Designing a Minibinder for a Transthyretin-Like Protein

The target is a transthyretin-like family protein from Teladorsagia circumcincta.

Target sequence: MHAKVIIVFTLLSLCRSIFTKMQSVAVEGTIKCNGLPAVNVPVELHVLETYSKATLDEARTDSKGYFRLWAYKYDYSDIEPKLTIIGNKCNYVASCFKTVEIPIPEAYVSSGRQPKKTYDIGTLDLAKHTTDESHCTM

Starting binder: MVTFELKDKKGKTRTLYVRRYPLDYDEGVLLVYIYERDKNGMERSVARLLYDKKTDKFIYQPFSGRAEEFDLDDEAVIAKFKKAVREYAKKQ

Here is the predicted structure of the unmutated complex.
Amino acid sequence: MHAKVIIVFTLLSLCRSIFTKMQSVAVEGTIKCNGLPAVNVPVELHVLETYSKATLDEARTDSKGYFRLWAYKYDYSDIEPKLTIIGNKCNYVASCFKTVEIPIPEAYVSSGRQPKKTYDIGTLDLAKHTTDESHCTM
Amino acid sequence: MVTFELKDKKGKTRTLYVRRYPLDYDEGVLLVYIYERDKNGMERSVARLLYDKKTDKFIYQPFSGRAEEFDLDDEAVIAKFKKAVREYAKKQ
Repeated sequence: MHAKVIIVFTLLSLCRSIFTKMQSVAVEGTIKCNGLPAVNVPVELHVLETYSKATLDEARTDSKGYFRLWAYKYDYSDIEPKLTIIGNKCNYVASCFKTVEIPIPEAYVSSGRQPKKTYDIGTLDLAKHTTDESHCTM
Repeated sequence: MVTFELKDKKGKTRTLYVRRYPLDYDEGVLLVYIYERDKNGMERSVARLLYDKKTDKFIYQPFSGRAEEFDLDDEAVIAKFKKAVREYAKKQ
């Protein structure tokens, strides 16, 4: 009786550790359009989930086209983080935009709430990048 | 433009802004971001809210990267965010 109860409590404790983990990720970069800083560009950090994407952080690039995003998530499985850049005014008509999705390497996912390193995408010129998707309104 | 003040976890007063997502949901439903500007002009979000104007109901999604700066689980903070989003929606 007591040995079986001890084994059950030990297994339940182990299952909680396996089932749940805190993971963090950070990404940064500089965005340009035709060699000039792409200012006020929306950038999003998401992870893939079973039925949808979850957006963990959102920003708009600064006066030099720079951004840094980071977040943490408590989840049962390994997160699959992606960066989305909404490059709506680089070589596009005013009513259209394009999105760029960049996967963040698994090696940049840290255990715990604090990212141990930041994935730097470097400089990305939206005019030279092949778009994943275009959207037009009106 | 809607702005409001919020004290962070260290007691410092911060200025926050409201902006809609460029692709809104349809017909009385808004996806709205609460954000802050830094000195270099980067705008980083604190939370987003999906707001149904017809039912006055919200879906609240705080960003975990800001939870160390702001008490994003505090009901008074959430109420301030909701008030700001309602004000924004009236001006649209």

All structures and outcomes here are computed predictions, not laboratory measurements.

Trial 1. With the starting binder as the reference, what do R48E and G65R do? Binder R48, in strand 4, grazes target T55, while G65, in helix 1, lightly touches target W70 and A71.

Result: The predicted effect is strongly negative, and the binder has no reliable placement. Arginine may be too bulky for the glycine's space, though the charge reversal could also contribute.

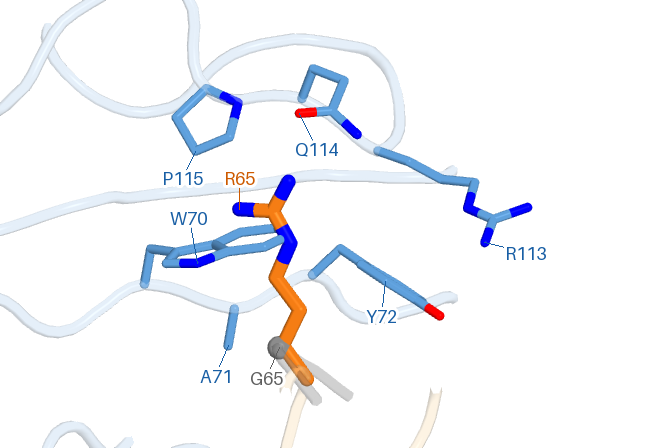
G65R overlaid on the reference pose, with the old residue gray, the new one orange and target residues, including W70 and A71, blue. Here and below, any dashes link polar atoms that lie close in one sampled model; some don't hold up in repeat predictions, and the text doesn't count them.

Trial 2. How do R44N and E68D fare? In strand 4, binder R44 forms a salt bridge with target D57, rests on A59 and hydrogen-bonds to the W70 backbone. Binder E68, in helix 1, pairs with target R113.

Result: No dependable complex emerges, and the predicted effect is sharply negative. Asparagine lacks arginine's charge and aspartate is shorter than glutamate, so both salt bridges may suffer.

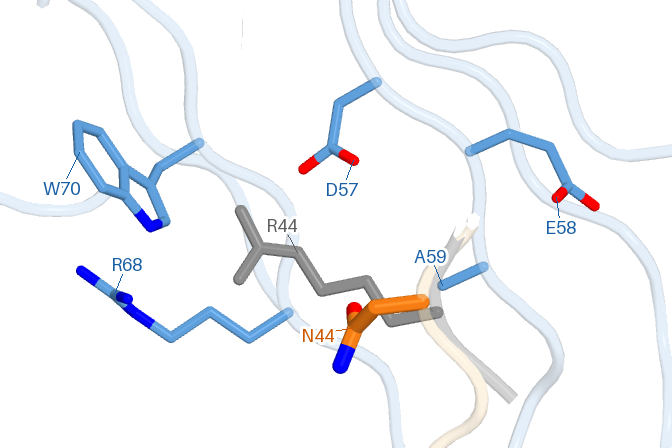
R44N beside target D57, A59 and W70.

Trial 3. What follows from R19S and G65Y? Binder R19, in strand 2, lies against target R60 despite their shared positive charge, and G65 sits by target W70 and A71.

Result: The pair has a large negative predicted effect, leaving the pose uncertain. Any relief from repulsion seems outweighed by lost packing or a crowded tyrosine ring.

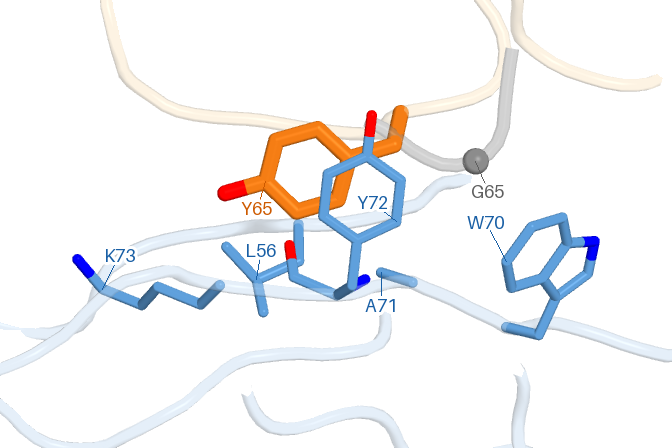
G65Y on the reference pose, near target W70, A71 and Y72.

Trial 4. What about S45R with G65L? Binder S45, in strand 4, nestles against target E58, making backbone and side-chain hydrogen bonds. G65 only brushes the target.

Result: The predicted effect is heavily negative, with no clear binding mode. Both changes enlarge small residues, which could push the paired binder and target strands apart.

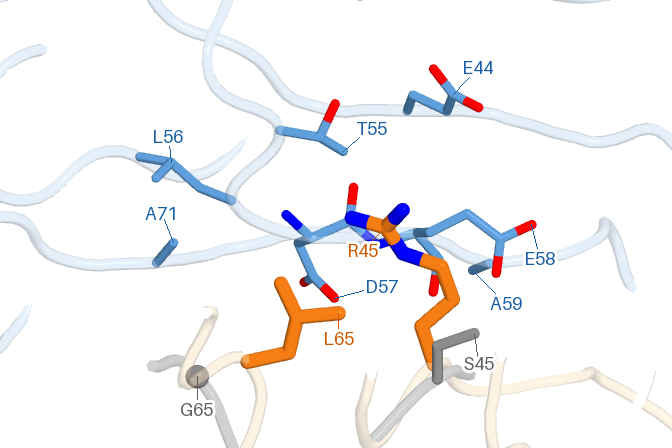
S45R and G65L on the reference pose, with target E58 and A71.

Trial 5. What if E43K and R44E reverse neighbouring charges in strand 4? Binder E43 bonds backbone to backbone with target R60, and R44 pairs with target D57.

Result: The binder cannot be placed reliably, a strongly negative predicted effect. Glutamate at binder position 44 would face the acidic target D57, and the lysine could approach the basic target R60, so repulsion is plausible at either site.

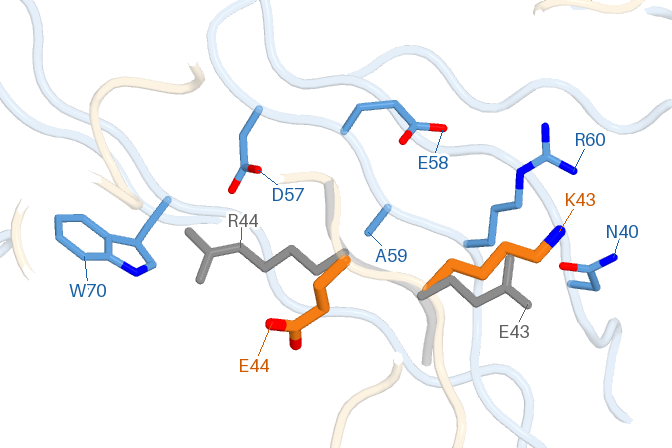
E43K and R44E on the reference pose, with target D57 and R60.

Trial 6. How does the binder respond to L23K and M42R? Its loop residue L23 leans on target F97, while M42, in strand 4, lies against target D62 and F67.

Result: A large negative effect is predicted, without a trustworthy pose. Each change puts a charge where a nonpolar side chain meets an aromatic ring, probably spoiling hydrophobic packing.

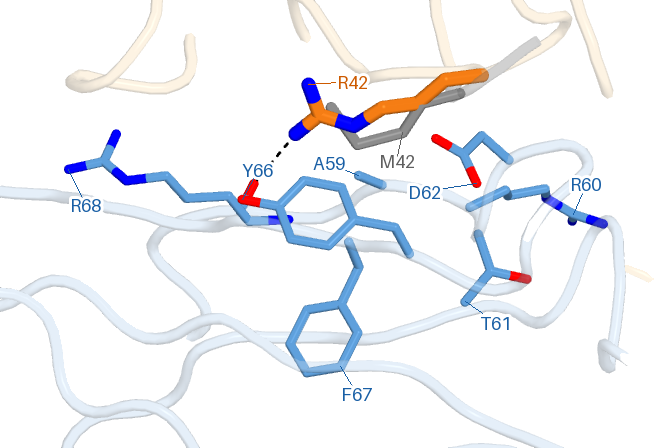
M42R beside target D62, F67 and R68.

Trial 7. What happens with L23Q and S45L? Binder L23 contacts target F97, and S45 hydrogen-bonds to target E58.

Result: The predicted effect is sharply negative, and the complex is poorly defined. Glutamine may suit the aromatic ring less well, while leucine has no hydroxyl to offer target E58.

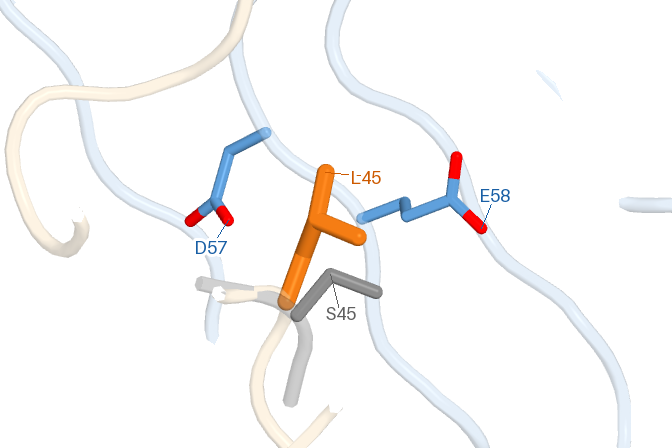
S45L next to target D57 and E58.

Trial 8. Where do R44I and S45M lead? The original binder residues engage the adjacent target acids D57 and E58.

Result: They give a strongly negative predicted effect and no settled pose. Nonpolar side chains can supply neither the salt bridge nor the hydroxyl's hydrogen bond, which likely matters on this acidic stretch.

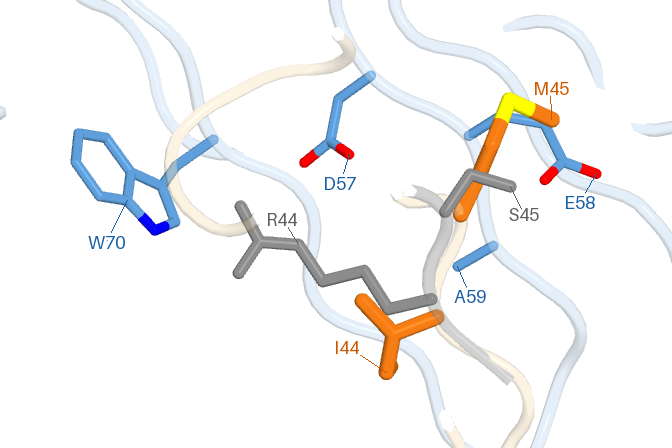
R44I and S45M on the reference pose, facing target D57 and E58.

Trial 9. What comes of M42L with E43K? Binder M42 touches target D62 and F67, and the E43 backbone pairs with target R60.

Result: The placement becomes unreliable, and the predicted effect is heavily negative. Branched leucine may fit less well than flexible methionine, or lysine may repel target R60. The trial cannot separate these possibilities.

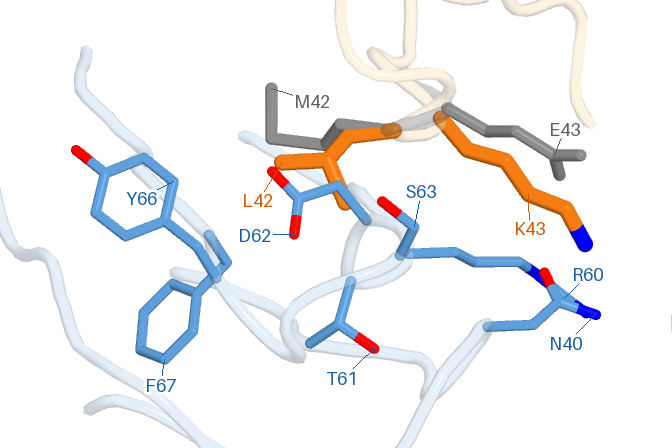
M42L and E43K on the reference pose, with target R60, D62 and F67.

Trial 10. How do R44Y and F63K compare with the reference? Binder R44 pairs with target D57, while the loop residue F63 spreads across target T55, L56 and D57.

Result: The predicted effect is strongly negative. Binder Y44 only skims target E58 and A59, K63 forms a salt bridge with target E58, and E68 gains packing and a hydrogen bond with target Y72. These apparently cannot replace the arginine's salt bridge and the ring's broad contact.

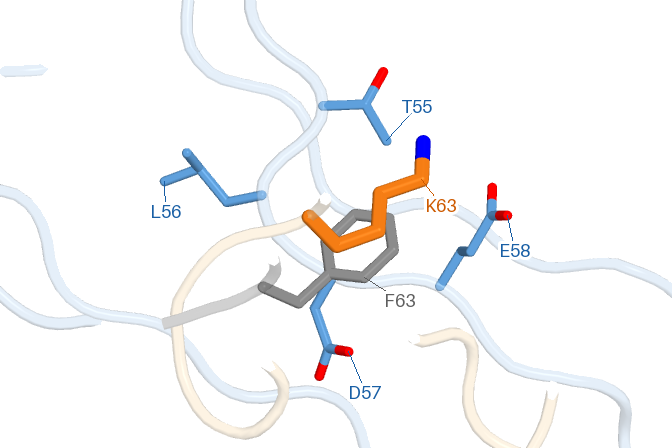
F63K beside target T55, L56, D57 and E58.

Trial 11. What do Y21E and L31Y bring? Binder Y21, in a loop, hydrogen-bonds to target E44, and L31, in strand 3, has no consistent target contact.

Result: The predicted effect is positive, and both changes enter the reference. Binder Y33 gains a hydrogen bond to target E44, but E21 sits near that same acid and Y31 makes no lasting contact. The new bond may help, though the contacts do not fully explain the gain.

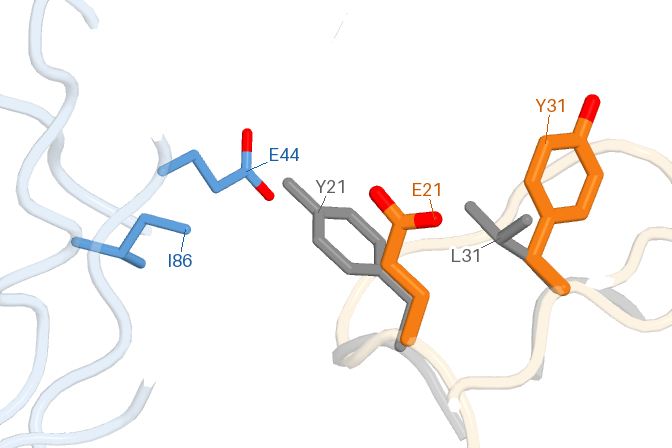
Y21E and L31Y with target E44 and I86.

Trial 12. What if M42F and S45F put rings into strand 4? Binder M42 lies by target D62 and F67, and S45 bonds to target E58.

Result: No convincing pose remains, and the predicted effect is sharply negative. Rigid rings may not fit between closely paired strands, and the serine hydroxyl is gone.

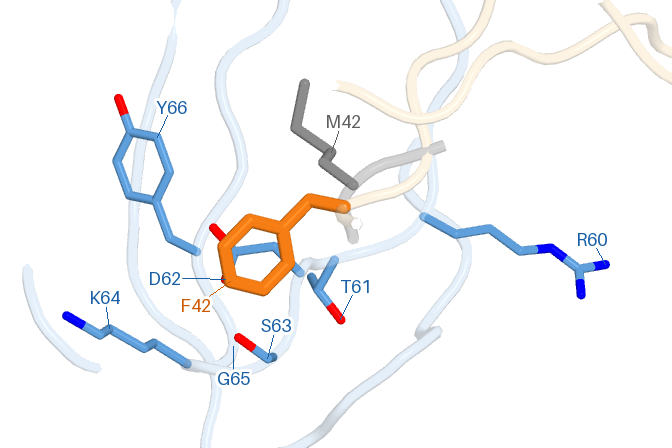
M42F on the reference pose, near target R60, D62 and Y66.

Trial 13. How do R44H and R48E play out? Binder R44 engages target D57, A59 and the W70 backbone, while R48 just reaches target T55.

Result: The predicted effect is large and negative, with the binder's position in doubt. Removing both arginines probably weakens attraction to the acidic target strand, since histidine is shorter and mostly neutral.

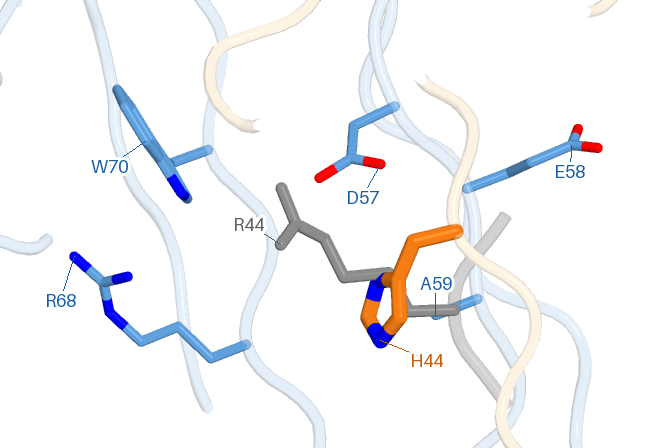
R44H beside target D57, A59 and W70.

Trial 14. What do R48E and G65R do in a binder carrying E21 and Y31? R48 has only glancing contact with target T55, as G65 does with target W70 and A71.

Result: As in trial 1, the predicted effect is strongly negative and no reliable complex appears. Light contact evidently does not guarantee that a position is free to change.

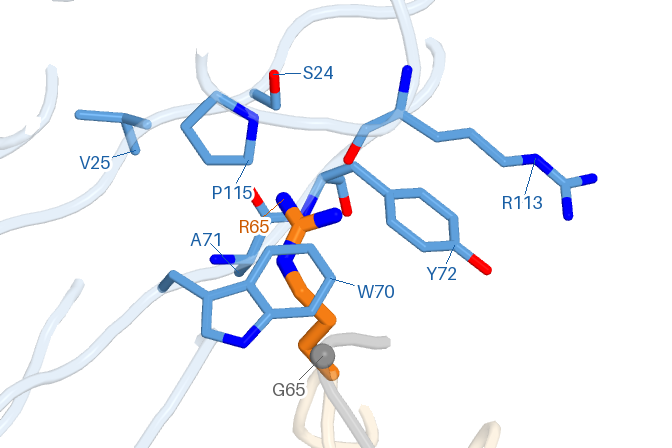
G65R on the reference pose, near target W70, A71 and Y72.

Trial 15. What is the effect of F63K with S64I? Binder F63 covers target T55 through E58. S64, in helix 1, rests on target Y72 and hydrogen-bonds to its backbone.

Result: It is predicted to be heavily negative. Binder K63 pairs with target E58, I64 shifts to target L56, and E68 picks up target Y72. Binder R19 loses a salt bridge to target E58, and Y33 its bond to target E44. Losing the ring or the hydroxyl may therefore disturb the wider interface.

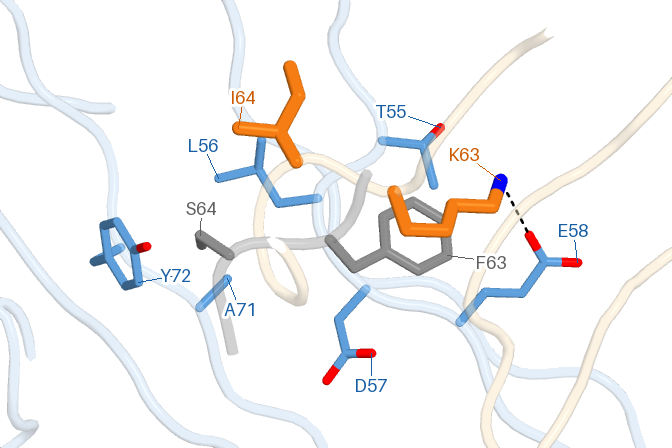
F63K and S64I with target L56, E58 and Y72.

Trial 16. What happens when E21R and D24N alter a binder loop? E21 sits near the like-charged target E44, and D24 has no regular target contact.

Result: A positive effect is predicted, so this variant becomes the reference. Binder R21 lies against target E44 in a salt bridge, and R48 gains packing and a hydrogen bond with target T55. Turning repulsion into attraction is a plausible reason, although D24N also removes a negative charge and may share the credit.

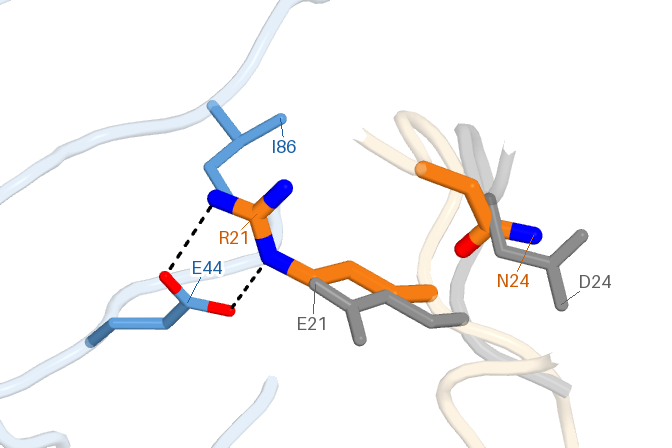
E21R and D24N with target E44 and I86.

Trial 17. How do R48E and G65R fare with R21 and N24 in place? Binder R48 now hydrogen-bonds to target T55, and G65 grazes target W70.

Result: The predicted effect is strongly negative. Binder E48 keeps a bond to target T55, while R65 touches target W70, forms a salt bridge with D57 and bonds to the E58 backbone. However, binder R19, R21 and M42 lose packing against target R60, E44 and A59, respectively. The new contacts seem to come at the expense of the overall fit.

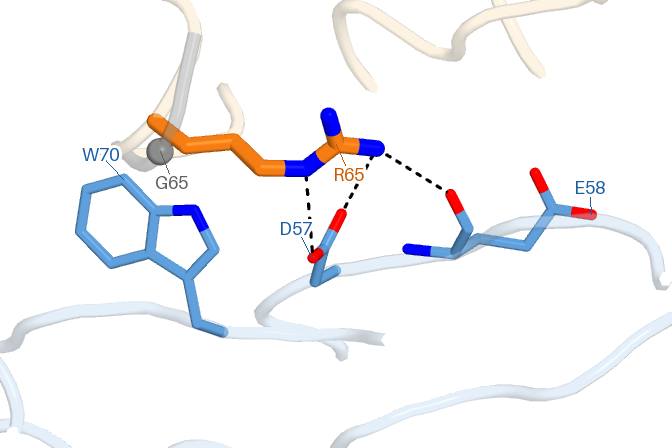
G65R among target D57, E58 and W70.

Trial 18. What follows from R21I and S64D? Binder R21 pairs with target E44, and S64 bonds to the backbone of target Y72.

Result: The pose becomes uncertain, with a sharply negative predicted effect. Isoleucine cannot form the salt bridge, but earlier references manage without it, so exchanging the serine hydroxyl for an acid may also matter.

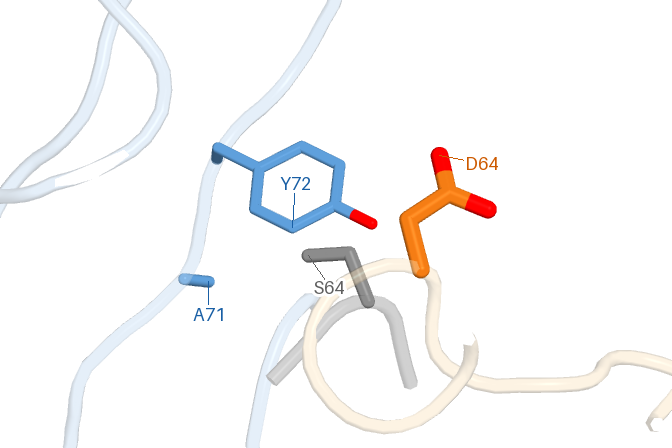
S64D next to target A71 and Y72.

Trial 19. What do S45H and R48Q do to strand 4? Binder S45 and R48 pack against and hydrogen-bond to target E58 and T55, respectively.

Result: Their predicted effect is heavily negative, leaving no dependable placement. Both replacements can hydrogen-bond, so histidine's bulk or the lost arginine's charge and reach may be responsible.

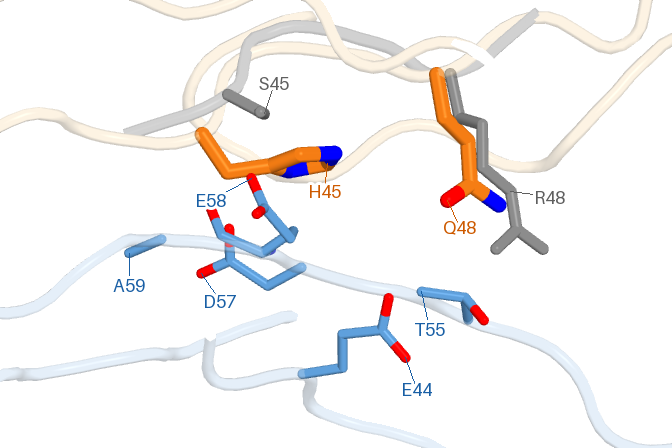
S45H and R48Q on the reference pose, with target T55 and E58.

The best design overall comes from trial 16. It differs from the start by Y21R, D24N and L31Y, and its interface is predicted with confidence.

Final binder: MVTFELKDKKGKTRTLYVRRRPLNYDEGVLYVYIYERDKNGMERSVARLLYDKKTDKFIYQPFSGRAEEFDLDDEAVIAKFKKAVREYAKKQ

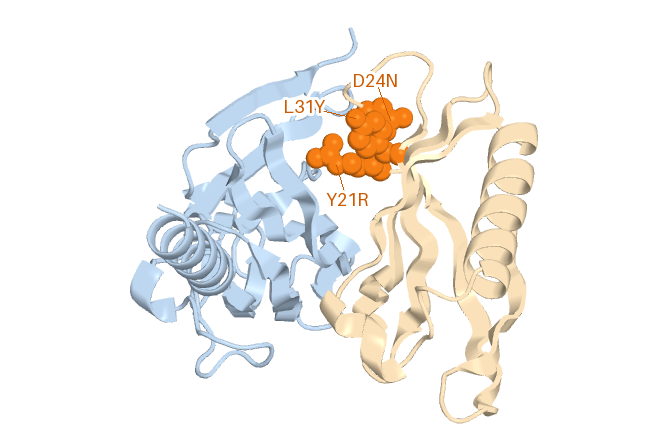
The final complex, with the target pale blue, the binder pale orange and the side chains changed by Y21R, D24N and L31Y as orange spheres.

The predictions favor a binder whose strand 4 pairs with the target, with positions 43 and 45 bonding to the backbone of target R60 and E58. Along it, they favor flexible, nonpolar M42 against target F67, positive R44 by target D57, small, polar S45 at target E58, and long R48 reaching target T55. Nearby, aromatic F63 covers target T55 through E58, and small S64 bonds to target Y72. Binder R21 and Y33 offer a positive charge and a hydrogen bond to target E44, while nonpolar P22 and L23 cover target F97.

The predictions disfavor bulk at binder positions 45 and 65, loss of arginine at 44, charges in place of the hydrophobic residues at 23, 42 and 63, and charge reversal at 43 or 48. Because the changes all come in pairs, these individual preferences are inferences. In this series, a new salt bridge accompanies a predicted gain only when the existing packing survives.